# Side-chain changes in an antibody against a RelE/ParE toxin

The target is a RelE/ParE family toxin from a type II toxin-antitoxin system of Gammaproteobacteria. The site is a largely helical face, with a hydrophobic middle, polar edges and adjoining strands.

Target sequence: MNKRRIVFSPRASERLAQIATFLSEQGLSNAFIINYLQQFERWLNQVLIEFPDSGIPMPEFGAEIRKVCYKKYSFVYRVTASQIEILTVYRENLP

Starting antibody Fv: VH: EVQLVESGGGLVKPGGSLKLSCAVSGFTFSDYFMSWIRQTPENRLEWVASISTDGSYIYYPDSVKGRFTISRDNAKNTLFLQMSSLGSEDTAMYYCARNDNSEPFLVLISPFDYWGPGTSVTVSS VL: DVQMTQSTSSLSASLGDRVTISCRASQDVTFFLNWYQQKPGGTVKLLIYYADNLQSGVPSRFSGRGSGTDFSLTITNLEREDIATYFCQQSFRFPYTFGGGTKLEIK

The two are predicted to dock like this:
């Protein structure tokens, strides 16, 4: 059985870079920030590869759109036959 | 061993078209974003295009948008750049480059970790 | 667009020297700044990524530093094989942009 792979959309990648900038402004090291963001990818792989439908439906974004949360960040995603596409990332209660 | 080999460069008249190819080997091509980067006669490096693993996302700077088309054939391990409406400003060495995939969540802000030797394009009347 | 400026276009140094090449971004790029080496003959090689991470296979005498808008590449114990042009490149914002290059020559 071929497992799906997680793919980050352009918007999601841009949002992750903005999160990195925010953390850098708080004085965190480059190495710490990279490792922090790696934890998101590891967690998404652990959860969404095995349980792609586990997220909360997001009908206002589209019929196939779901959301999962990890470390106060929300990951909006879509499942296809071969991929789990992360469409965007945002932090709850952050401007 | 990662190898990227460009071909299809040459002399073309202004307004003309040219299609570049890049044959890759030594890695799983379909796992990587790929890019084209050019070097002008003034030695300036300019990013030209990027394409996602399956081609669903494609990116261009304004200078080539509408004139250039990046594409890929994952079954043949080949990256392409179709260029049209060429002008003297498009004269350059064109490099095929691989976007680093060590941090897949950061692929769009990742470096170009392997470059081919380039193929020369000259636009001259 | 983010403009990348390498204020020194050409630099001469002696074998064994320590040299530093500067790069400035017109806008904050955080640490998403990479360095490339182009040797005579045109081959291009990634040296440093994300400001200060050494690419696999690159000698430890190369190092990078910086954050925000000001970055530098340092080469210690300069060797003849280090004759090349060095480019910085930001990958934080589209379009990706490169510095104008710094050509390093050995006396």
């Amino acid at each position: 059985m071929n497992k799906r792979r997680i793919v980050f959309s352009p918007r999601a990648s841009e949002r992750l870079a903005q999160i990195a900038t925010f953390l850098s402004e708080q004085g965190l090291s480059n190495a710490f920030i990279i490792n922090y963001l790696q934890q998101f990818e590891r967690w998404l792989n652990q959860v969404l590869i095995e349980f792609p439908d586990s997220g909360i439906p997001m009908p206002e974004f589209g019929a196939e759109i779901r959301k999962v949360c990890y470390k106060k960040y929300s990951f909006v995603y879509r499942v296809t036959a071969s991929q789990i596409e992360i469409l965007t990332v945002y932090r709850e209660n952050l401007p | 061993e990662v190898q990227l080999v460009e071909s299809g460069g040459g002399l073309v008249k202004p307004g003309g078209s040219l299609k570049l190819s890049c044959a890759v080997s030594g890695f799983t091509f379909s796992d990587y974003f790929m890019s084209w980067i050019r070097q002008t006669p003034e030695n300036r490096l300019e990013w030209v295009a990027s394409i996602s693993t399956d081609g669903s996302y494609i990116y261009y700077p304004d200078s080539v948008k509408g004139r250039f088309t990046i594409s890929r054939d994952n079954a043949k391990n080949t990256l392409f750049l179709q260029m049209s409406s060429l002008g003297s400003e498009d004269t350059a060495m064109y490099y095929c480059a691989r976007n680093d995939n060590s941090e897949p969540f950061l692929v769009l802000i990742s470096p170009f970790d392997y470059w081919g030797p380039g193929t020369s394009v000259t636009v001259s009347s | 667009d983010v403009q990348m400026t390498q204020s020194t276009s050409s630099l001469s140094a002696s074998l064994g020297d320590r040299v530093t090449i500067s790069c400035r971004a017109s806008q904050d790029v955080t640490f998403f700044l990479n360095w490339y080496q182009q040797k005579p003959g045109g081959t291009v090689k990634l040296l440093i990524y994300y400001a200060d991470n050494l690419q696999s296979g690159v000698p430890s005498r190369f190092s990078g530093r910086g954050s925000g808008t000001d970055f530098s590449l340092t080469i210690t114990n300069l060797e003849r094989e280090d004759i090349a042009t060095y480019f910085c490149q930001q990958s934080f914002r589209f379009p990706y942009t490169f510095g104008g290059g710094t050509k390093l020559e050995i006396k």

H: and L: mark heavy- and light-chain residues, numbered sequentially along each chain; unprefixed residues are the toxin's. All structures and outcomes here are computed rather than measured. Each variant is built on, and compared with, the best design so far, called the template.

## 1. H:Asp54 and H:Leu106

With histidine in place of H:Asp54 and methionine in place of H:Leu106, predicted affinity decreases. The aspartate grazes Gln83, and the leucine brushes Leu16, Ile34 and Leu37. The variant cannot be placed reliably, so contacts offer no explanation.

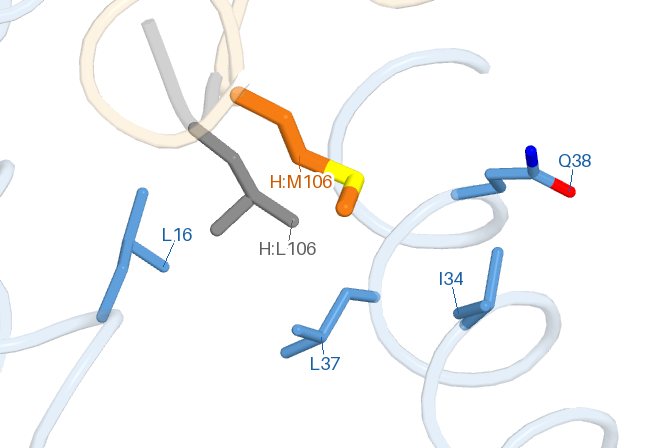
Methionine (orange) in place of H:Leu106 (gray), with the toxin's Leu16, Ile34 and Leu37 in blue. In every panel, a dashed line is a polar contact in that particular model; some don't hold up in repeat predictions, and the text doesn't count them.

## 2. H:Tyr59 and L:Thr30

Histidine in place of H:Tyr59 and serine in place of L:Thr30 leave predicted affinity about level. One ring replaces another against Pro10, and serine keeps the hydroxyl that hydrogen-bonds to Thr21.

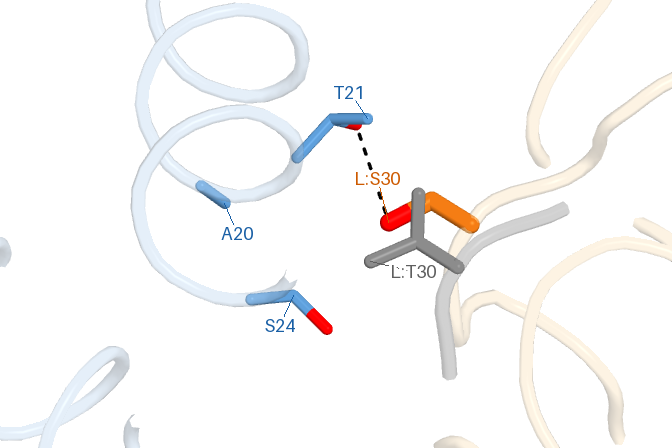
Serine in place of L:Thr30, beside Ala20, Thr21 and Ser24.

## 3. H:Leu106 and L:Phe92

Given isoleucine in place of H:Leu106 and tryptophan in place of L:Phe92, predicted affinity decreases. The template's leucine skims Leu16 and Leu37, and its phenylalanine rests on Ala17. Without a dependable model of the variant complex, the cause stays open.

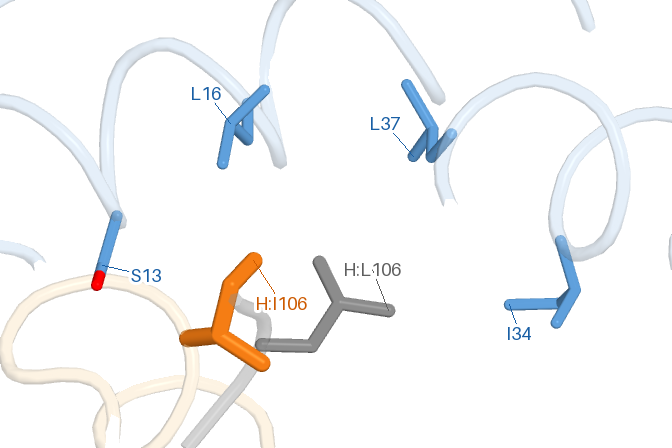
Isoleucine in place of H:Leu106, overlaid on the template's pose near Leu16, Ile34 and Leu37.

## 4. H:Asp31 and H:Glu103

Arginine in place of H:Asp31, with asparagine in place of H:Glu103, hardly shifts predicted affinity. A salt bridge to Arg5 becomes a pairing of like charges, while asparagine preserves the hydrogen bond to Gln38. Either the bridge matters little or the changes offset each other.

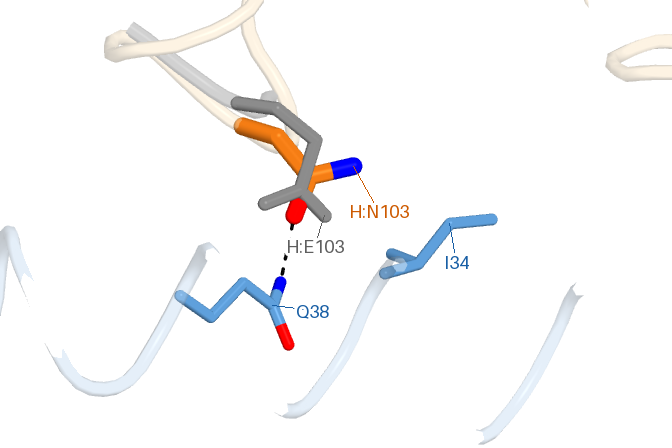
Asparagine in place of H:Glu103, near Ile34 and Gln38.

## 5. H:Ile109 and L:Asp52

With histidine in place of H:Ile109 and glutamate in place of L:Asp52, predicted affinity increases sharply, and this becomes the template. In CDR-H3, histidine lies against Ala17 as isoleucine did. In CDR-L2, the longer glutamate hydrogen-bonds to Asn30, which aspartate only grazed.

H:Leu106 also meets Ala17 and H:Val107 gains a backbone hydrogen bond to Ser13, although H:Tyr57 and L:Phe92 lose some packing. CDR-H3 may be better seated, but this pair cannot apportion the credit.

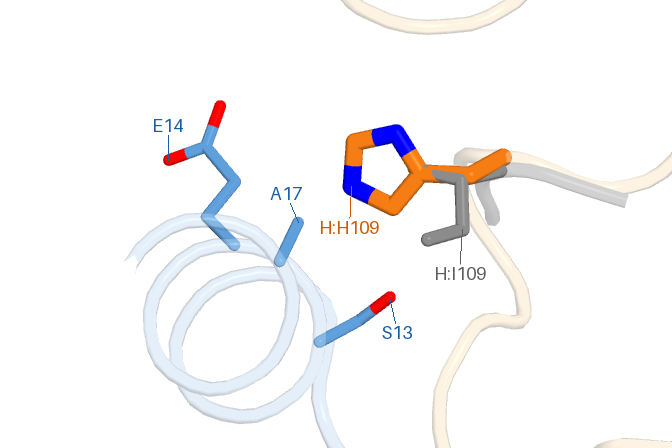
Histidine in place of H:Ile109, with Ser13, Glu14 and Ala17.

## 6. H:Tyr57 and H:Pro104

Arginine goes in place of both H:Tyr57 and H:Pro104, and predicted affinity decreases. Tyrosine's hydrogen bond to Glu85 and proline's packing against Glu41 each give way to a salt bridge. Those bridges may not repay the cost of desolvating flexible side chains and giving up proline's rigidity.

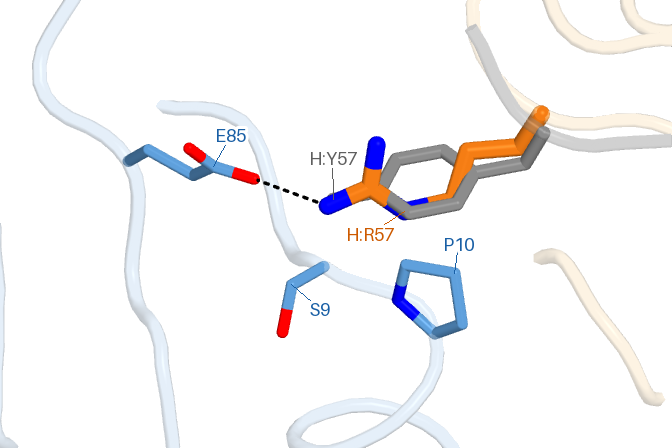
Arginine in place of H:Tyr57, near Ser9, Pro10 and Glu85.

## 7. H:His109

Valine in place of H:His109 decreases predicted affinity. Both touch Ala17, but L:Phe31 now leaves Ala20 and the framework's L:Ser67 loses its hydrogen bond to Ser24. This lone change shows that histidine is preferred to valine, perhaps through its influence on how the light chain sits.

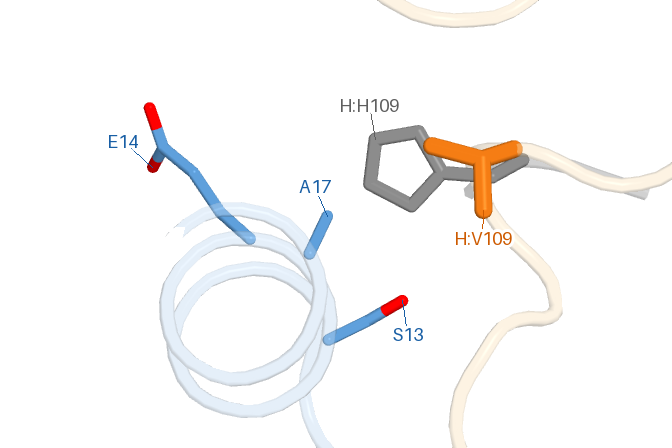
Valine in place of H:His109, alongside Ser13, Glu14 and Ala17.

## 8. H:Leu106 and L:Thr30

With proline in place of H:Leu106 and valine in place of L:Thr30, predicted affinity decreases. Proline gives up leucine's packing against Leu16, Ala17 and Leu37, and neighboring backbone hydrogen bonds to Ser13 disappear, suggesting a distorted loop. Valine still touches Thr21 but has no hydroxyl to bond with it. Either loss could be responsible.

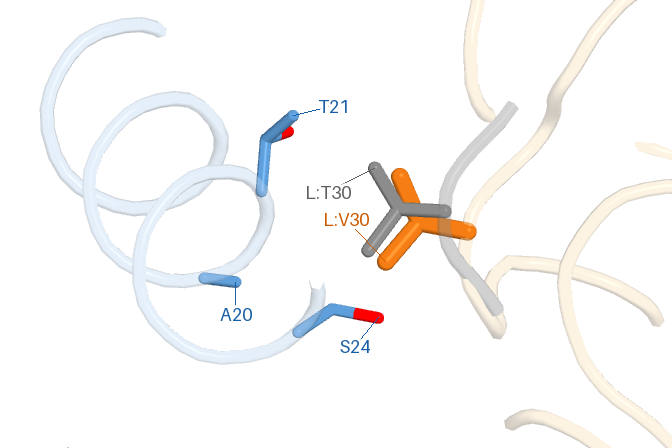
Valine in place of L:Thr30, near Ala20, Thr21 and Ser24.

## 9. L:Thr30 and L:Glu52

Asparagine in place of L:Thr30 and isoleucine in place of L:Glu52 bring a large decrease in predicted affinity. Asparagine keeps the Thr21 hydrogen bond and adds one to Ser24, as L:Ser67 loses its own. Isoleucine touches Asn30 but cannot bond to it, possibly leaving that amide unsatisfied.

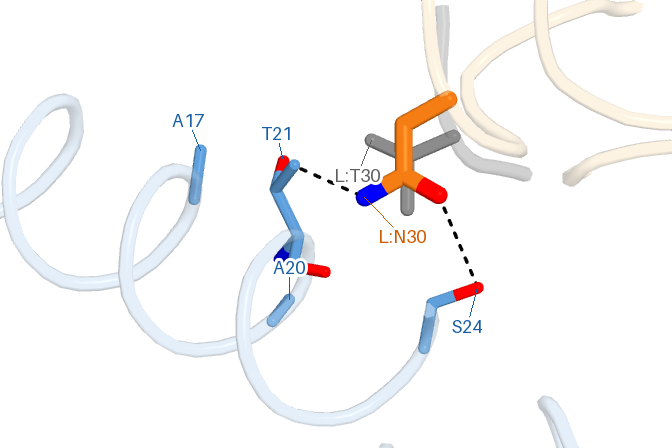
Asparagine in place of L:Thr30, with Thr21 and Ser24.

## 10. L:Glu52 and L:Asn53

With aspartate in place of L:Glu52 and phenylalanine in place of L:Asn53, predicted affinity increases, and both changes enter the template. Aspartate, the starting residue, this time holds the Asn30 hydrogen bond. Where asparagine scarcely reached Ile34, the ring spreads over Asn30, Ala31 and Ile34, and L:Tyr50 adds a backbone hydrogen bond to Asn30. Extra nonpolar burial is a plausible reason, though the ring is not tested alone.

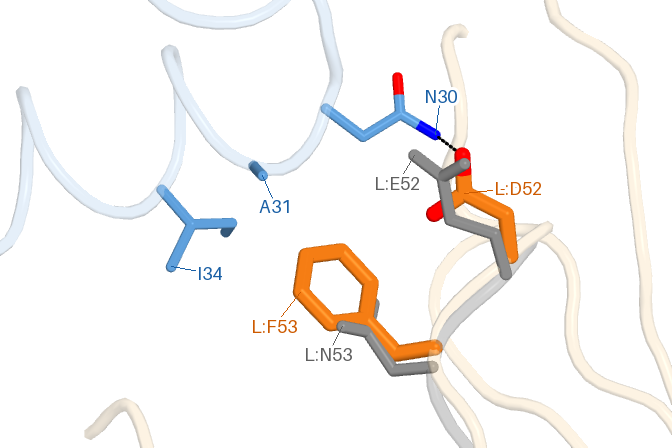
Phenylalanine in place of L:Asn53 and aspartate in place of L:Glu52, by Asn30, Ala31 and Ile34.

## 11. H:Asp31 and L:Phe32

Glutamate in place of H:Asp31, together with proline in place of L:Phe32, decreases predicted affinity steeply. The Arg5 salt bridge fades, and Ala17 and Ala20 lose the phenylalanine's cover. Since variant 4 tolerates losing that bridge, the proline is the likelier cause.

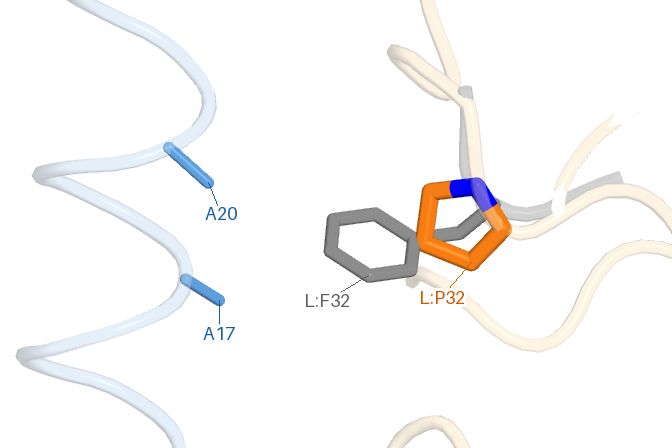
Proline in place of L:Phe32, near Ala17 and Ala20.

## 12. H:Thr53

Arginine in place of H:Thr53 leaves predicted affinity essentially unchanged. Threonine makes no lasting contact, whereas arginine lies against Arg5, where added packing and charge repulsion may cancel.

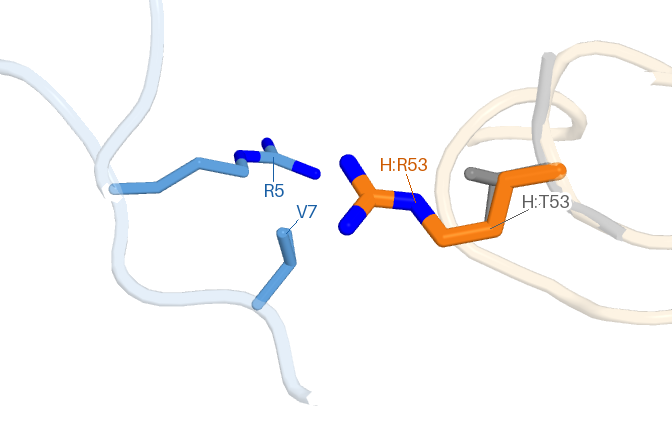
Arginine in place of H:Thr53, beside Arg5 and Val7.

## 13. H:Tyr57 and L:Thr30

With phenylalanine in place of H:Tyr57 and aspartate in place of L:Thr30, predicted affinity decreases greatly. The template's hydroxyls bond to Glu85 and Thr21, respectively. Removing them could be costly, but no trustworthy pose emerges to check this.

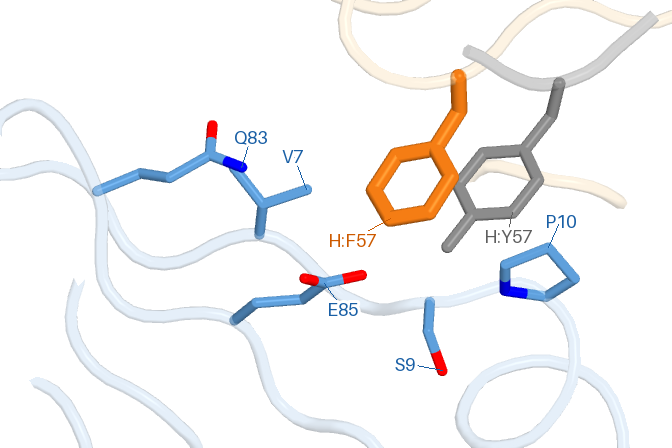
Phenylalanine in place of H:Tyr57, with Pro10, Gln83 and Glu85.

## 14. H:Glu103

Tyrosine in place of H:Glu103 increases predicted affinity and is carried forward. Glutamate hydrogen-bonds to Gln38 but sits near the like-charged Glu41; tyrosine instead leans on Ile34. Relief of repulsion may help, but neutral asparagine brought no gain in variant 4, albeit with another change and an earlier template, so the ring's packing probably matters.

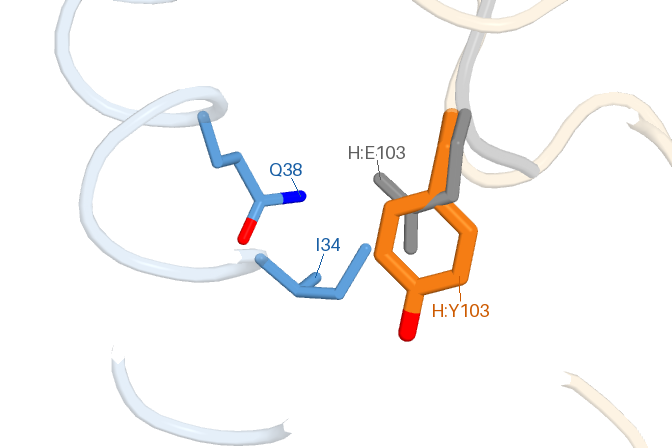
Tyrosine in place of H:Glu103, alongside Ile34 and Gln38.

## 15. L:Phe31

With tyrosine in place of L:Phe31, predicted affinity decreases sharply. Phenylalanine nestles among Ala20, Asn30, Ile33 and Ile34. Tyrosine leaves Ala20 and Ile34 for Ser24 and Ser29 and bonds to the Leu28 backbone, while L:Asp52 and L:Ser67 lose contacts. The hydroxyl seems to displace the ring from its hydrophobic seat.

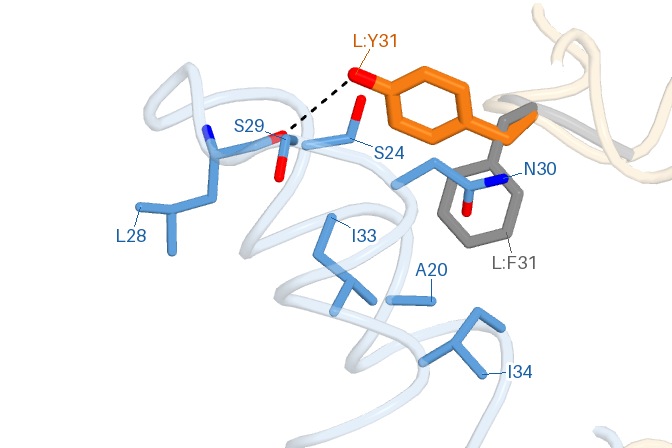
Tyrosine in place of L:Phe31, among Ala20, Ser24, Leu28, Ile33 and Ile34.

## 16. H:Thr53 and L:Phe92

Arginine in place of both H:Thr53 and L:Phe92 keeps predicted affinity about the same. Neither original residue engages the toxin much. The heavy-chain arginine again meets Arg5, and the light-chain one forms a salt bridge with Glu14, without net benefit.

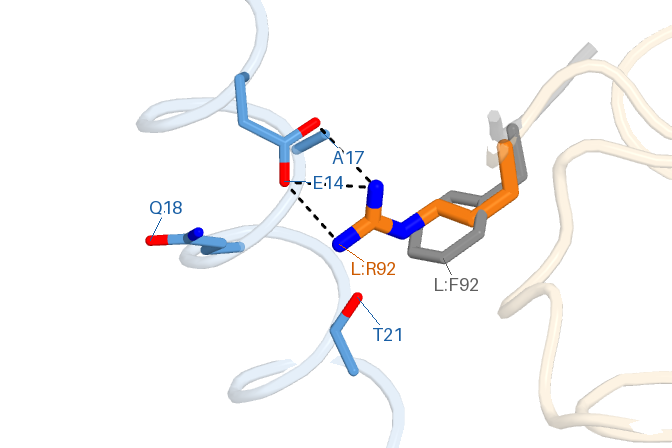
Arginine in place of L:Phe92, near Glu14, Gln18 and Thr21.

## 17. H:Tyr59 and L:Phe31

Isoleucine in place of H:Tyr59 and tyrosine in place of L:Phe31 produce a large decrease in predicted affinity. Isoleucine forfeits only a glancing contact with Pro10, while the light-chain ring again loses Ala20 and Ile34. Variant 15 suggests that the latter change suffices to explain the drop.

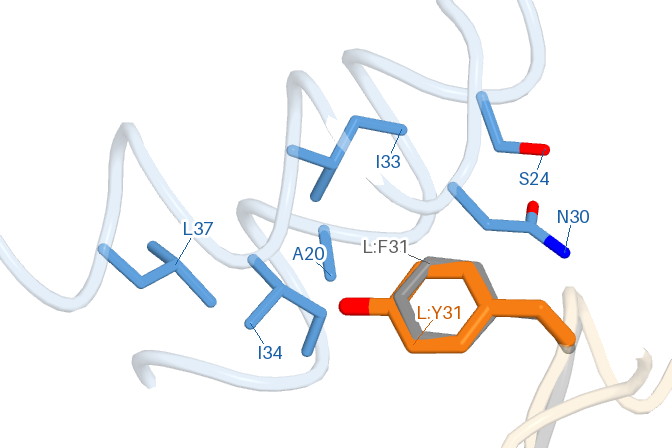
Tyrosine in place of L:Phe31, with Ala20, Asn30, Ile33 and Ile34.

## 18. H:Asp31 and L:Thr30

With tryptophan in place of H:Asp31 and tyrosine in place of L:Thr30, predicted affinity holds roughly steady. Tryptophan trades the Arg5 salt bridge for packing, and tyrosine stays against Thr21 while hydrogen-bonding to Glu25 instead. Gains and losses appear to balance.

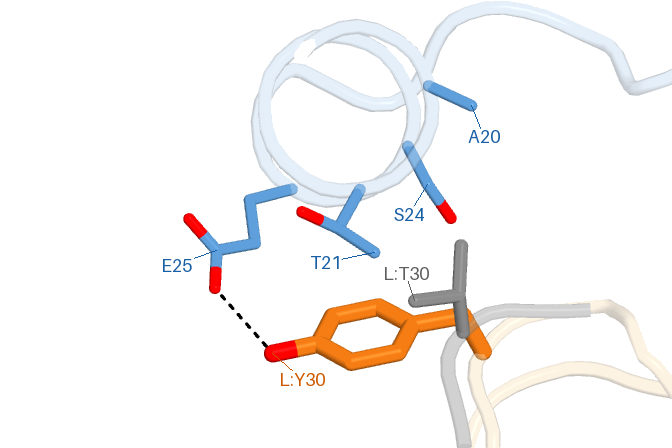
Tyrosine in place of L:Thr30, beside Thr21, Ser24 and Glu25.

## The resulting design

Variant 14 is the best overall, with predicted affinity far above the start. It differs by H:Tyr103, H:His109 and L:Phe53, and its interface is modelled with confidence.

Final sequence: VH: EVQLVESGGGLVKPGGSLKLSCAVSGFTFSDYFMSWIRQTPENRLEWVASISTDGSYIYYPDSVKGRFTISRDNAKNTLFLQMSSLGSEDTAMYYCARNDNSYPFLVLHSPFDYWGPGTSVTVSS VL: DVQMTQSTSSLSASLGDRVTISCRASQDVTFFLNWYQQKPGGTVKLLIYYADFLQSGVPSRFSGRGSGTDFSLTITNLEREDIATYFCQQSFRFPYTFGGGTKLEIK

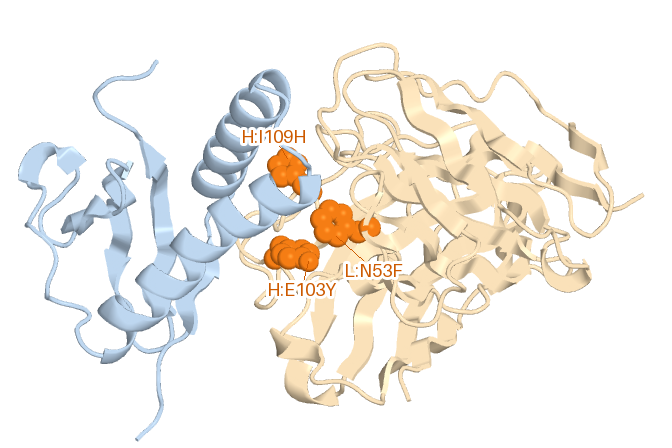
The whole final complex, with the toxin pale blue, the antibody pale orange and side chains that differ from the start as orange spheres.

## What this toxin wants

The predictions favor aromatic and aliphatic cover for the helical face: L:Phe31 and L:Phe32 around Ala20, L:Phe53 and H:Tyr103 on Ile34, and H:Leu106 with the untested H:Phe105 on Leu37. Against Ala17, they prefer H:His109 to valine.

At the edges, the favored designs keep hydrogen-bonding partners: H:Tyr57 for Glu85, an acidic residue such as L:Asp52 for Asn30, and a hydroxyl at L:Thr30, where serine and tyrosine also appear acceptable. These preferences rest on paired changes and are less certain.

The predictions argue against adding a hydroxyl to L:Phe31 or putting proline at the loop positions that cover Ala17, and none of the variants that add salt bridges improves on its template.